Researcher: A methionine sits among leucines on a helix of the target, a glutaredoxin from Melittangium, just ahead of a glycine-rich loop. The binder facing it is a helical minibinder of 76 residues.

The target sequence: MSLVTLYTKKDCPYSRGAKALLNQMGIHYEDIDVTYDKRRLLEMMERSNGGISVPQIFIAGHHIGGFSELTRLQQRGDLTALLGGQEPAPSPS

The starting design: SLRRSVRRVRRLVLRNRRRILAERAAAAGLETPEEAARTPENAEFLRRVEELRRRGERIGTREEVEETLDFLARFA

This is the structural model for those sequences.
Amino acid sequence: MSLVTLYTKKDCPYSRGAKALLNQMGIHYEDIDVTYDKRRLLEMMERSNGGISVPQIFIAGHHIGGFSELTRLQQRGDLTALLGGQEPAPSPS
Amino acid sequence: SLRRSVRRVRRLVLRNRRRILAERAAAAGLETPEEAARTPENAEFLRRVEELRRRGERIGTREEVEETLDFLARFA
């Protein structure tokens, strides 16, 4: 069960950056690809209270924002502190 | 329904349009929303937001719903 949810688009560098950062830190997340999914796009915009750009990131149900906000949390060490109890993503294979 | 979700998102975007513009300014390395509003891309964004406002909650056709979705997706 993942505490982190991302709404992303296929050809979005910031979406890839957010996933790369979480993967590097071993943090589990749910990736909701909105590229061709109008219902999930609207869901994202509703949950983010009008945020229209990807990525949109939620931790434990709280809206964090996008890649810049995630990066700031990581740089301050707040991301690790916030998620310190979550198990790392297992190695593939 | 899709139509109801589009209406809700429309209201959220209109309510938060200054915050959305500020976020776009920051992403572009601009200091203020006013600077961002003067760029061609964001001037177009603001014109399209005003079109949404003028339509009101009157979204009657599938084409109008799809137009609104295409606009939202374009600036996502």

How do the two meet?

Modeller: All the structures and outcomes here are computed predictions, untested by experiment. The methionine is target M45. From the binder's first helix, V6, V9 and L12 cover target L42, M45, E46 and N49, while R8 forms a salt bridge with E46. From its fourth helix, L69 and L72 meet target K38, L42 and M45. Binder I20 and F45 reach I52 in the target's loop.

Researcher: The starting design is our template, and a variant replaces it only by improving on it. Round one changes N to R at position 16 and R to L at position 17, both in the first helix, and F to I at position 45 in the third. What happens?

Modeller: Predicted affinity is higher, and this variant becomes the template. Binder N16 hydrogen bonds to the backbone of target N49. R16 does so to both N49 and G50, and lies against G50 and G51. Glycines leave the backbone accessible, which may suit a long hydrogen-bond donor. L17 grazes target I52, where R17 had no lasting contact, while I45 gives up the contact F45 made with I52.

Elsewhere, binder V13 settles against target G50 and I52, and L2 against R39. Binder I20 leaves I52, and the hydrogen bonds from R19 to target N49 and from A73 to target K9 disappear. The mutations come together, so none can take the credit alone.

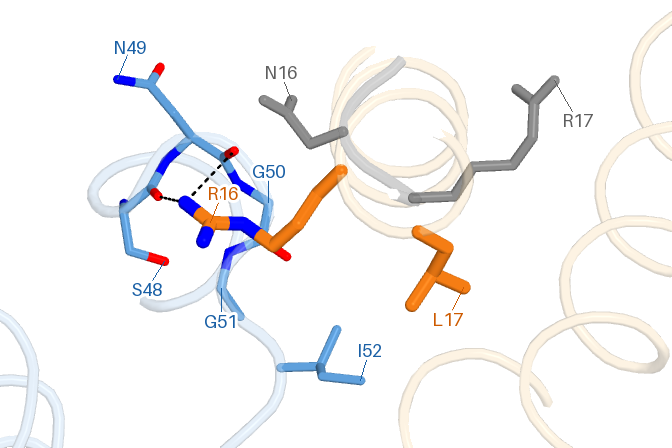
N to R at position 16 and R to L at position 17 beside target S48 to I52, with old side chains gray, new ones orange and target residues blue. Here and below, any dashes link polar atoms that lie close in one sampled model; only those that persist from model to model count as bonds in the text.

Researcher: What about S to W at position 5, early in the first helix?

Modeller: That makes predicted affinity much lower. Binder S5 only brushes target L42 and E46, and with tryptophan the model cannot place the binder reliably. A large rigid ring may not fit where the helices approach each other, though there is no dependable structure to confirm it.

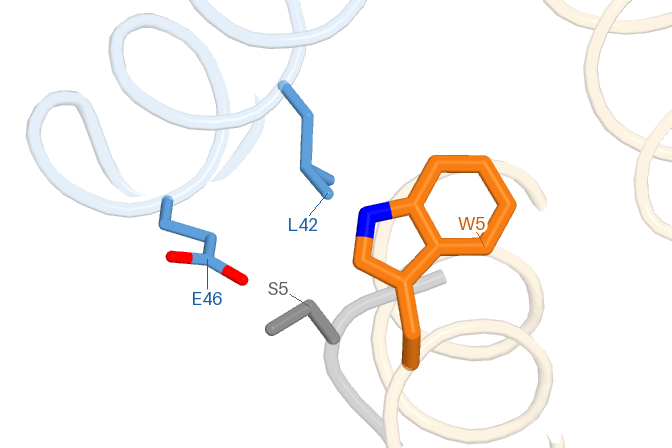
S to W at position 5, with target L42 and E46.

Researcher: Round three changes F to I at position 75, in the fourth helix.

Modeller: The result is higher predicted affinity, so I75 joins the template. Both side chains rest against target I52, and binder L2 loses its contact with target R39. A compact aliphatic group may fit against I52 more comfortably than a ring, but the contacts alone do not explain the gain.

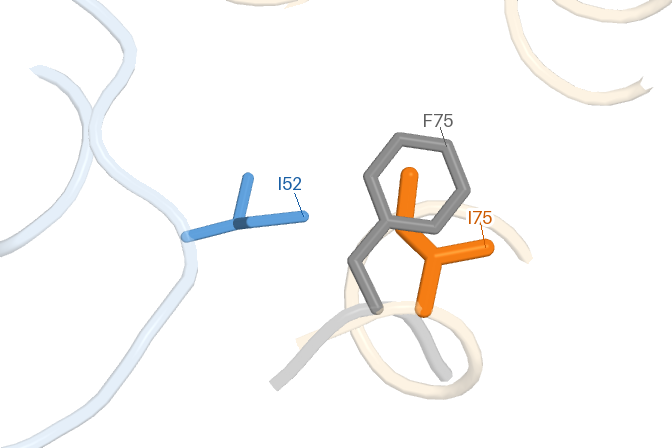
F to I at position 75, with target I52.

Researcher: And V to Y at position 13, together with R to K at position 48 and L to I at position 72?

Modeller: This combination has far lower predicted affinity. Binder V13 sits against target G50 and I52, whereas Y13 keeps I52 and trades G50 for M45. In the third helix, K48 lacks the faint touch R48 had on I52. I72 meets target M45 just as L72 did, but binder I75 comes away from I52. The bulky tyrosine could be disturbing the fit around the loop, although the other mutations may contribute.

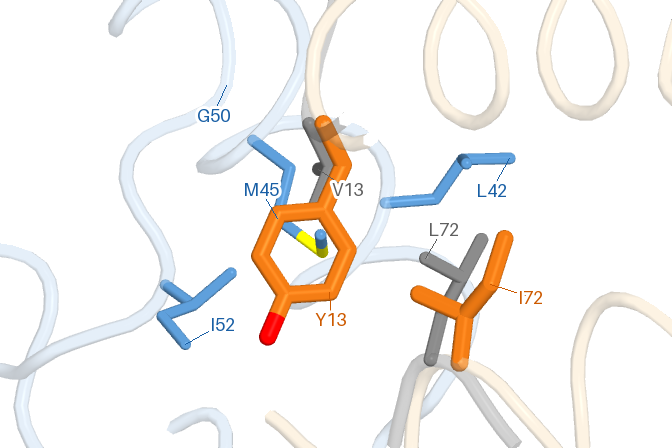
V to Y at position 13 and L to I at position 72, with target L42, M45, G50 and I52.

Researcher: Suppose the only mutation is V to I at position 13.

Modeller: Predicted affinity falls a long way. The valine nestles against target G50 and I52, and the isoleucine variant has no trustworthy binding arrangement. Isoleucine is just one carbon larger and equally nonpolar, so I infer that space against the loop is tight.

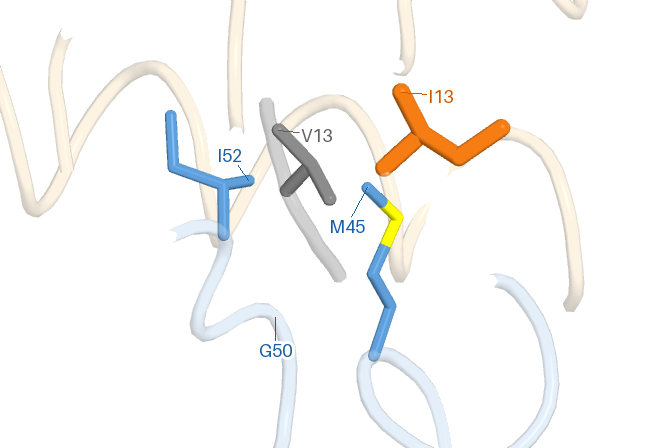
V to I at position 13, overlaid on the template's pose, with target M45, G50 and I52.

Researcher: Round six applies S to W at position 5 to the template that now includes I75.

Modeller: Here too, predicted affinity is much lower. In this template binder S5 rests directly on target L42, and W5 leaves the docking uncertain. Tryptophan could in principle bury a leucine well, but only with room that this spot seems to lack.

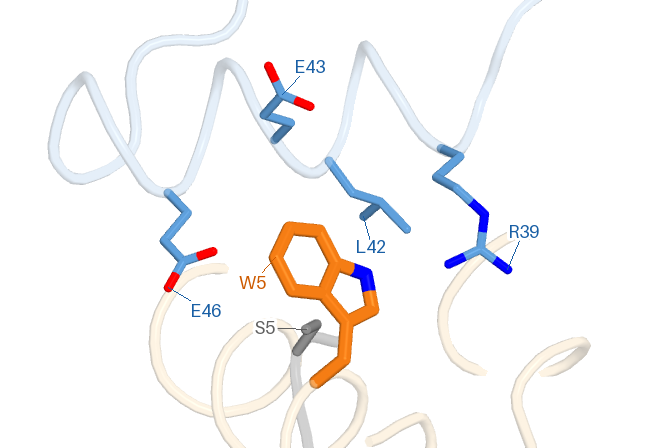
S to W at position 5, with target R39, L42, E43 and E46.

Researcher: How does L to E at position 12, in the first helix, fare?

Modeller: It lowers predicted affinity sharply. Binder L12 leans on target N49, and with glutamate no reliable complex emerges. The mutation removes nonpolar surface and puts a negative charge near target E46, so lost packing and repulsion are both plausible causes.

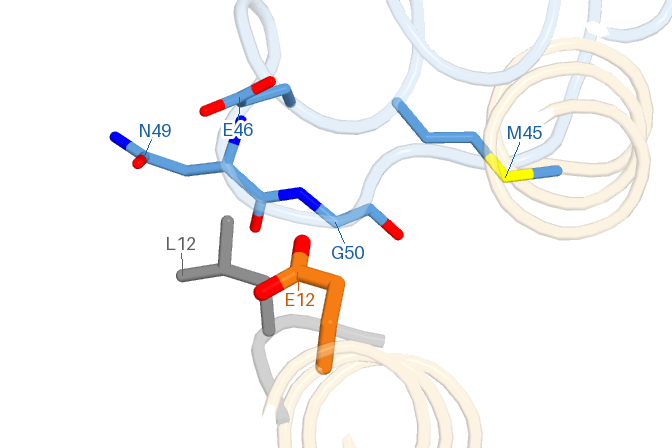
L to E at position 12, overlaid on the template's pose, with target M45, E46, N49 and G50.

Researcher: What comes of L to Q at position 30, in a binder loop?

Modeller: Far lower predicted affinity. L30 makes no lasting contact with the target, yet the Q30 variant cannot be positioned with confidence. The interface does not explain this. Perhaps the leucine supports the binder's own fold in a way that polar glutamine cannot.

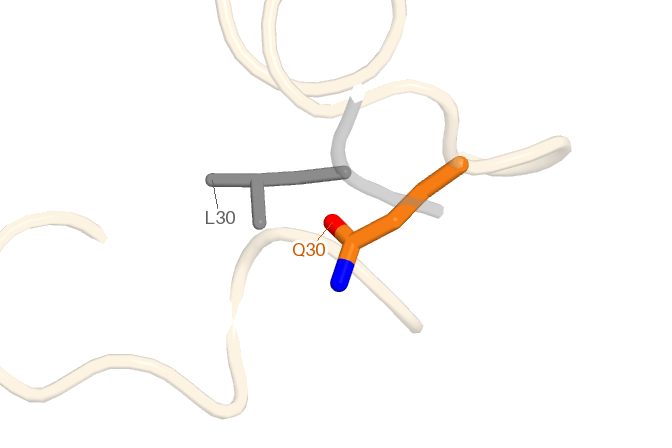
L to Q at position 30, with no target residue near enough to be drawn.

Researcher: Round nine combines S to W at position 5, R to I at position 7 and V to I at position 13, all in the first helix.

Modeller: Together they leave predicted affinity much lower. In the template, S5 meets target L42, V13 meets G50 and I52, and R7 stays clear of the target. The variant has no dependable placement. W5 and I13 each cause a large drop alone, so this says little about I7.

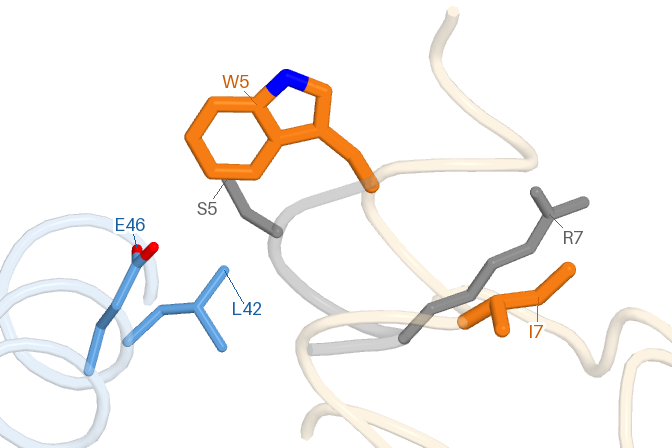
S to W at position 5 and R to I at position 7, overlaid on the template's pose, with target L42 and E46.

Researcher: And E to R at position 44, in the third helix?

Modeller: Predicted affinity drops steeply. Binder E44 has no regular partner on the target, and R44 leaves the binding mode unresolved. Reversing the charge might upset interactions within this arginine-rich binder, but the target contacts offer no explanation.

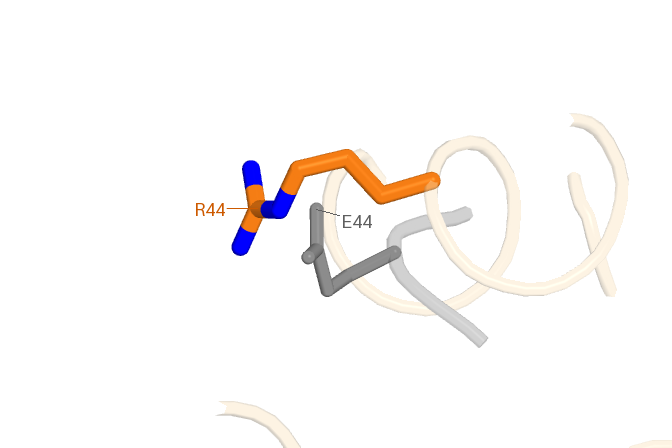
E to R at position 44, overlaid on the template's pose, with no target residue near enough to be drawn.

Researcher: Round eleven takes R to I at position 7 by itself.

Modeller: Predicted affinity is about the same, so the template keeps R7. Neither side chain engages the target, which probably explains why a charged residue can give way to a nonpolar one. It also suggests that the other mutations account for round nine's drop.

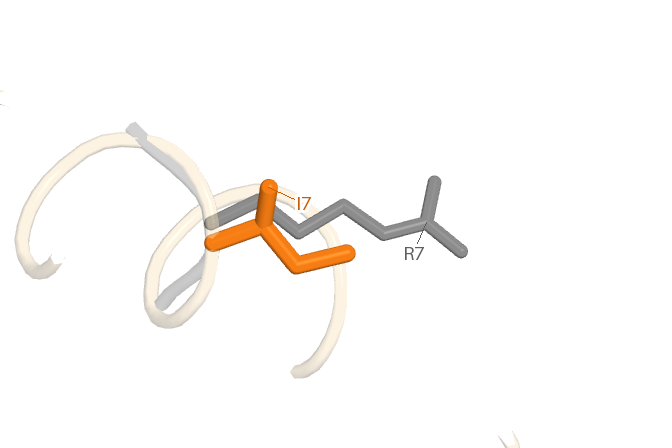
R to I at position 7, with no target residue near enough to be drawn.

Researcher: What about S to W at position 5, with E to A at position 23 in the first helix and E to R at position 41 in the third?

Modeller: For that set, predicted affinity is far lower. Binder S5 touches target L42, while neither glutamate holds on to the target. The variant's position is again uncertain. Tryptophan alone is enough for such a drop, so the other mutations cannot be judged, beyond their failure to compensate.

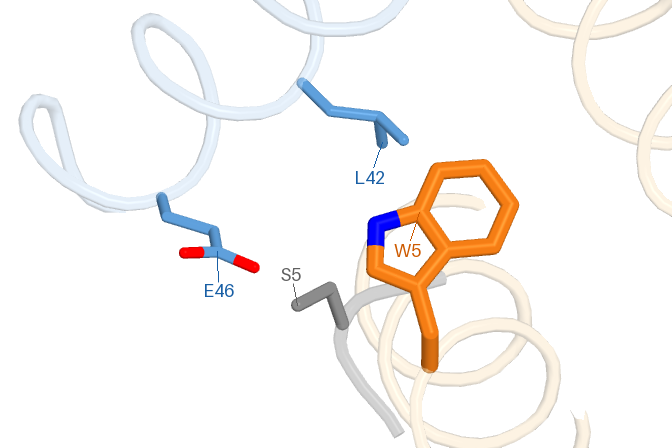
S to W at position 5, with target L42 and E46.

Researcher: Round thirteen changes R to E at position 74, in the fourth helix.

Modeller: It leaves predicted affinity essentially unchanged, and the template stands. Although binder A73 and I75 on either side touch the target, neither R74 nor E74 does so consistently. This side chain probably faces solvent, where either charge is tolerated.

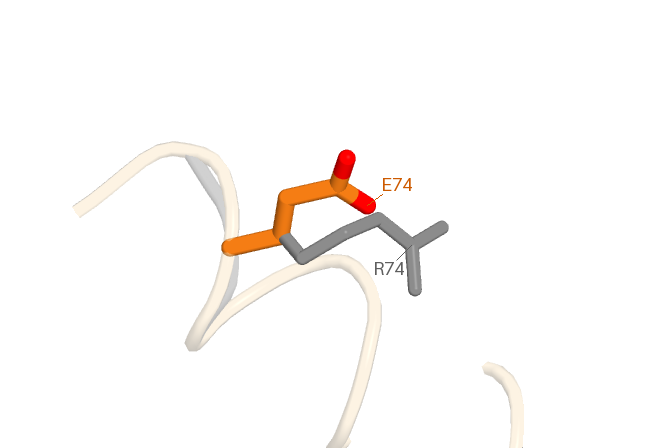
R to E at position 74, with no target residue near enough to be drawn.

Researcher: What does V to Q at position 13 do?

Modeller: Predicted affinity ends up much lower. The valine's fit against target G50 and I52 gives way to an unreliable complex. Glutamine is longer and polar, and its amide may be costly to bury. Isoleucine, tyrosine and glutamine differ in chemistry but are all larger than valine, which points to size, though tyrosine appears only alongside other mutations.

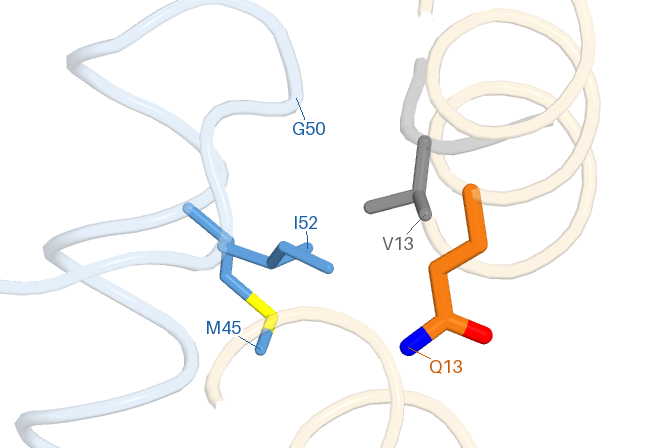
V to Q at position 13, overlaid on the template's pose, with target M45, G50 and I52.

Researcher: And A to I at position 73, in the fourth helix?

Modeller: Predicted affinity holds roughly level, so A73 stays. The alanine touches target K38, and isoleucine reaches L41 as well, while binder A76 gains a contact with target I52. However, binder V6 loses target L42, and L69 loses K38. The gains and losses appear to cancel.

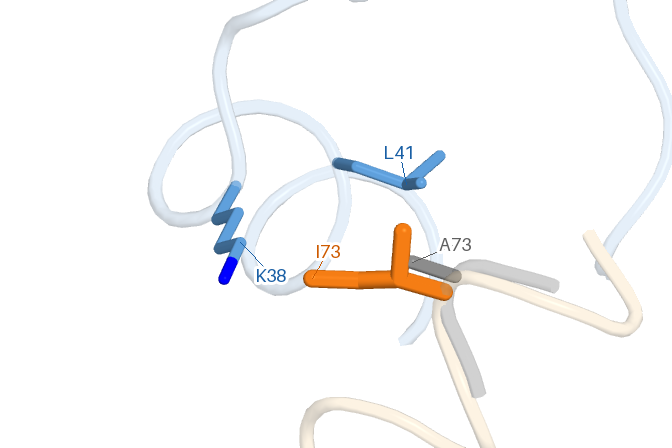
A to I at position 73, with target K38 and L41.

Researcher: Round sixteen changes R to K at position 8, in the first helix.

Modeller: That gives much lower predicted affinity. Binder R8 lies along target E46 and forms a salt bridge with it, whereas the lysine variant has no convincing docked arrangement. Both are positive, so arginine's longer reach and flat group of hydrogen-bond donors probably matter beyond the charge.

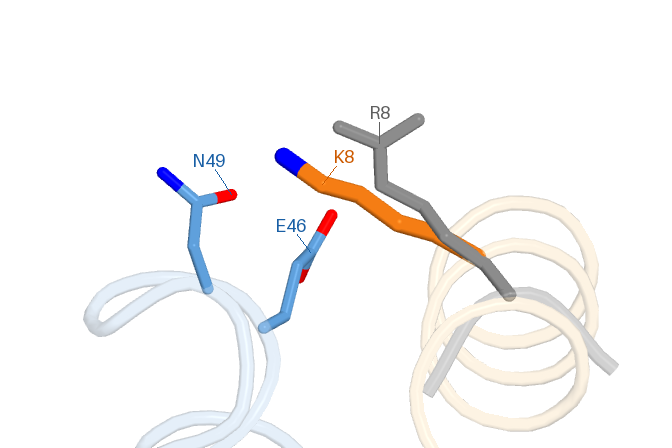
R to K at position 8, with target E46 and N49.

Researcher: Which design is best overall?

Modeller: The template from round three, carrying R16, L17, I45 and I75. Its predicted affinity is far higher than the starting design's, and its interface is modelled with confidence.

Its sequence: SLRRSVRRVRRLVLRRLRRILAERAAAAGLETPEEAARTPENAEILRRVEELRRRGERIGTREEVEETLDFLARIA

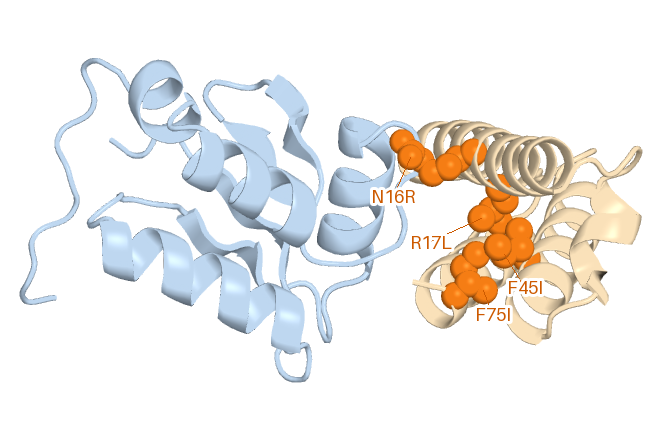
The whole final complex, with the target pale blue, the binder pale orange and side chains that differ from the start as orange spheres.

Researcher: What does this target want from a binder?

Modeller: The predictions favor two helices presenting aliphatic side chains, with binder V6, V9, L69 and L72 covering the patch around target L42 and M45. Along the target's loop, they favor leucine at position 12 against N49, a small valine at 13 against G50 and I52, and isoleucine over phenylalanine at 75. Binder R16 lies over the glycines, though its own contribution is not isolated.

Polar contacts flank the patch. Binder R8 pairs with target E46, D70 pairs with K38, and the backbone of A76 hydrogen bonds to K9. Positions 7 and 74 tolerate the changes tried, and extra bulk at 73 brings no predicted gain.

The predictions argue against tryptophan at position 5, larger residues at 13, glutamate at 12 and lysine at 8. They also favor keeping binder L30 and E44, even though neither makes steady contact with the target.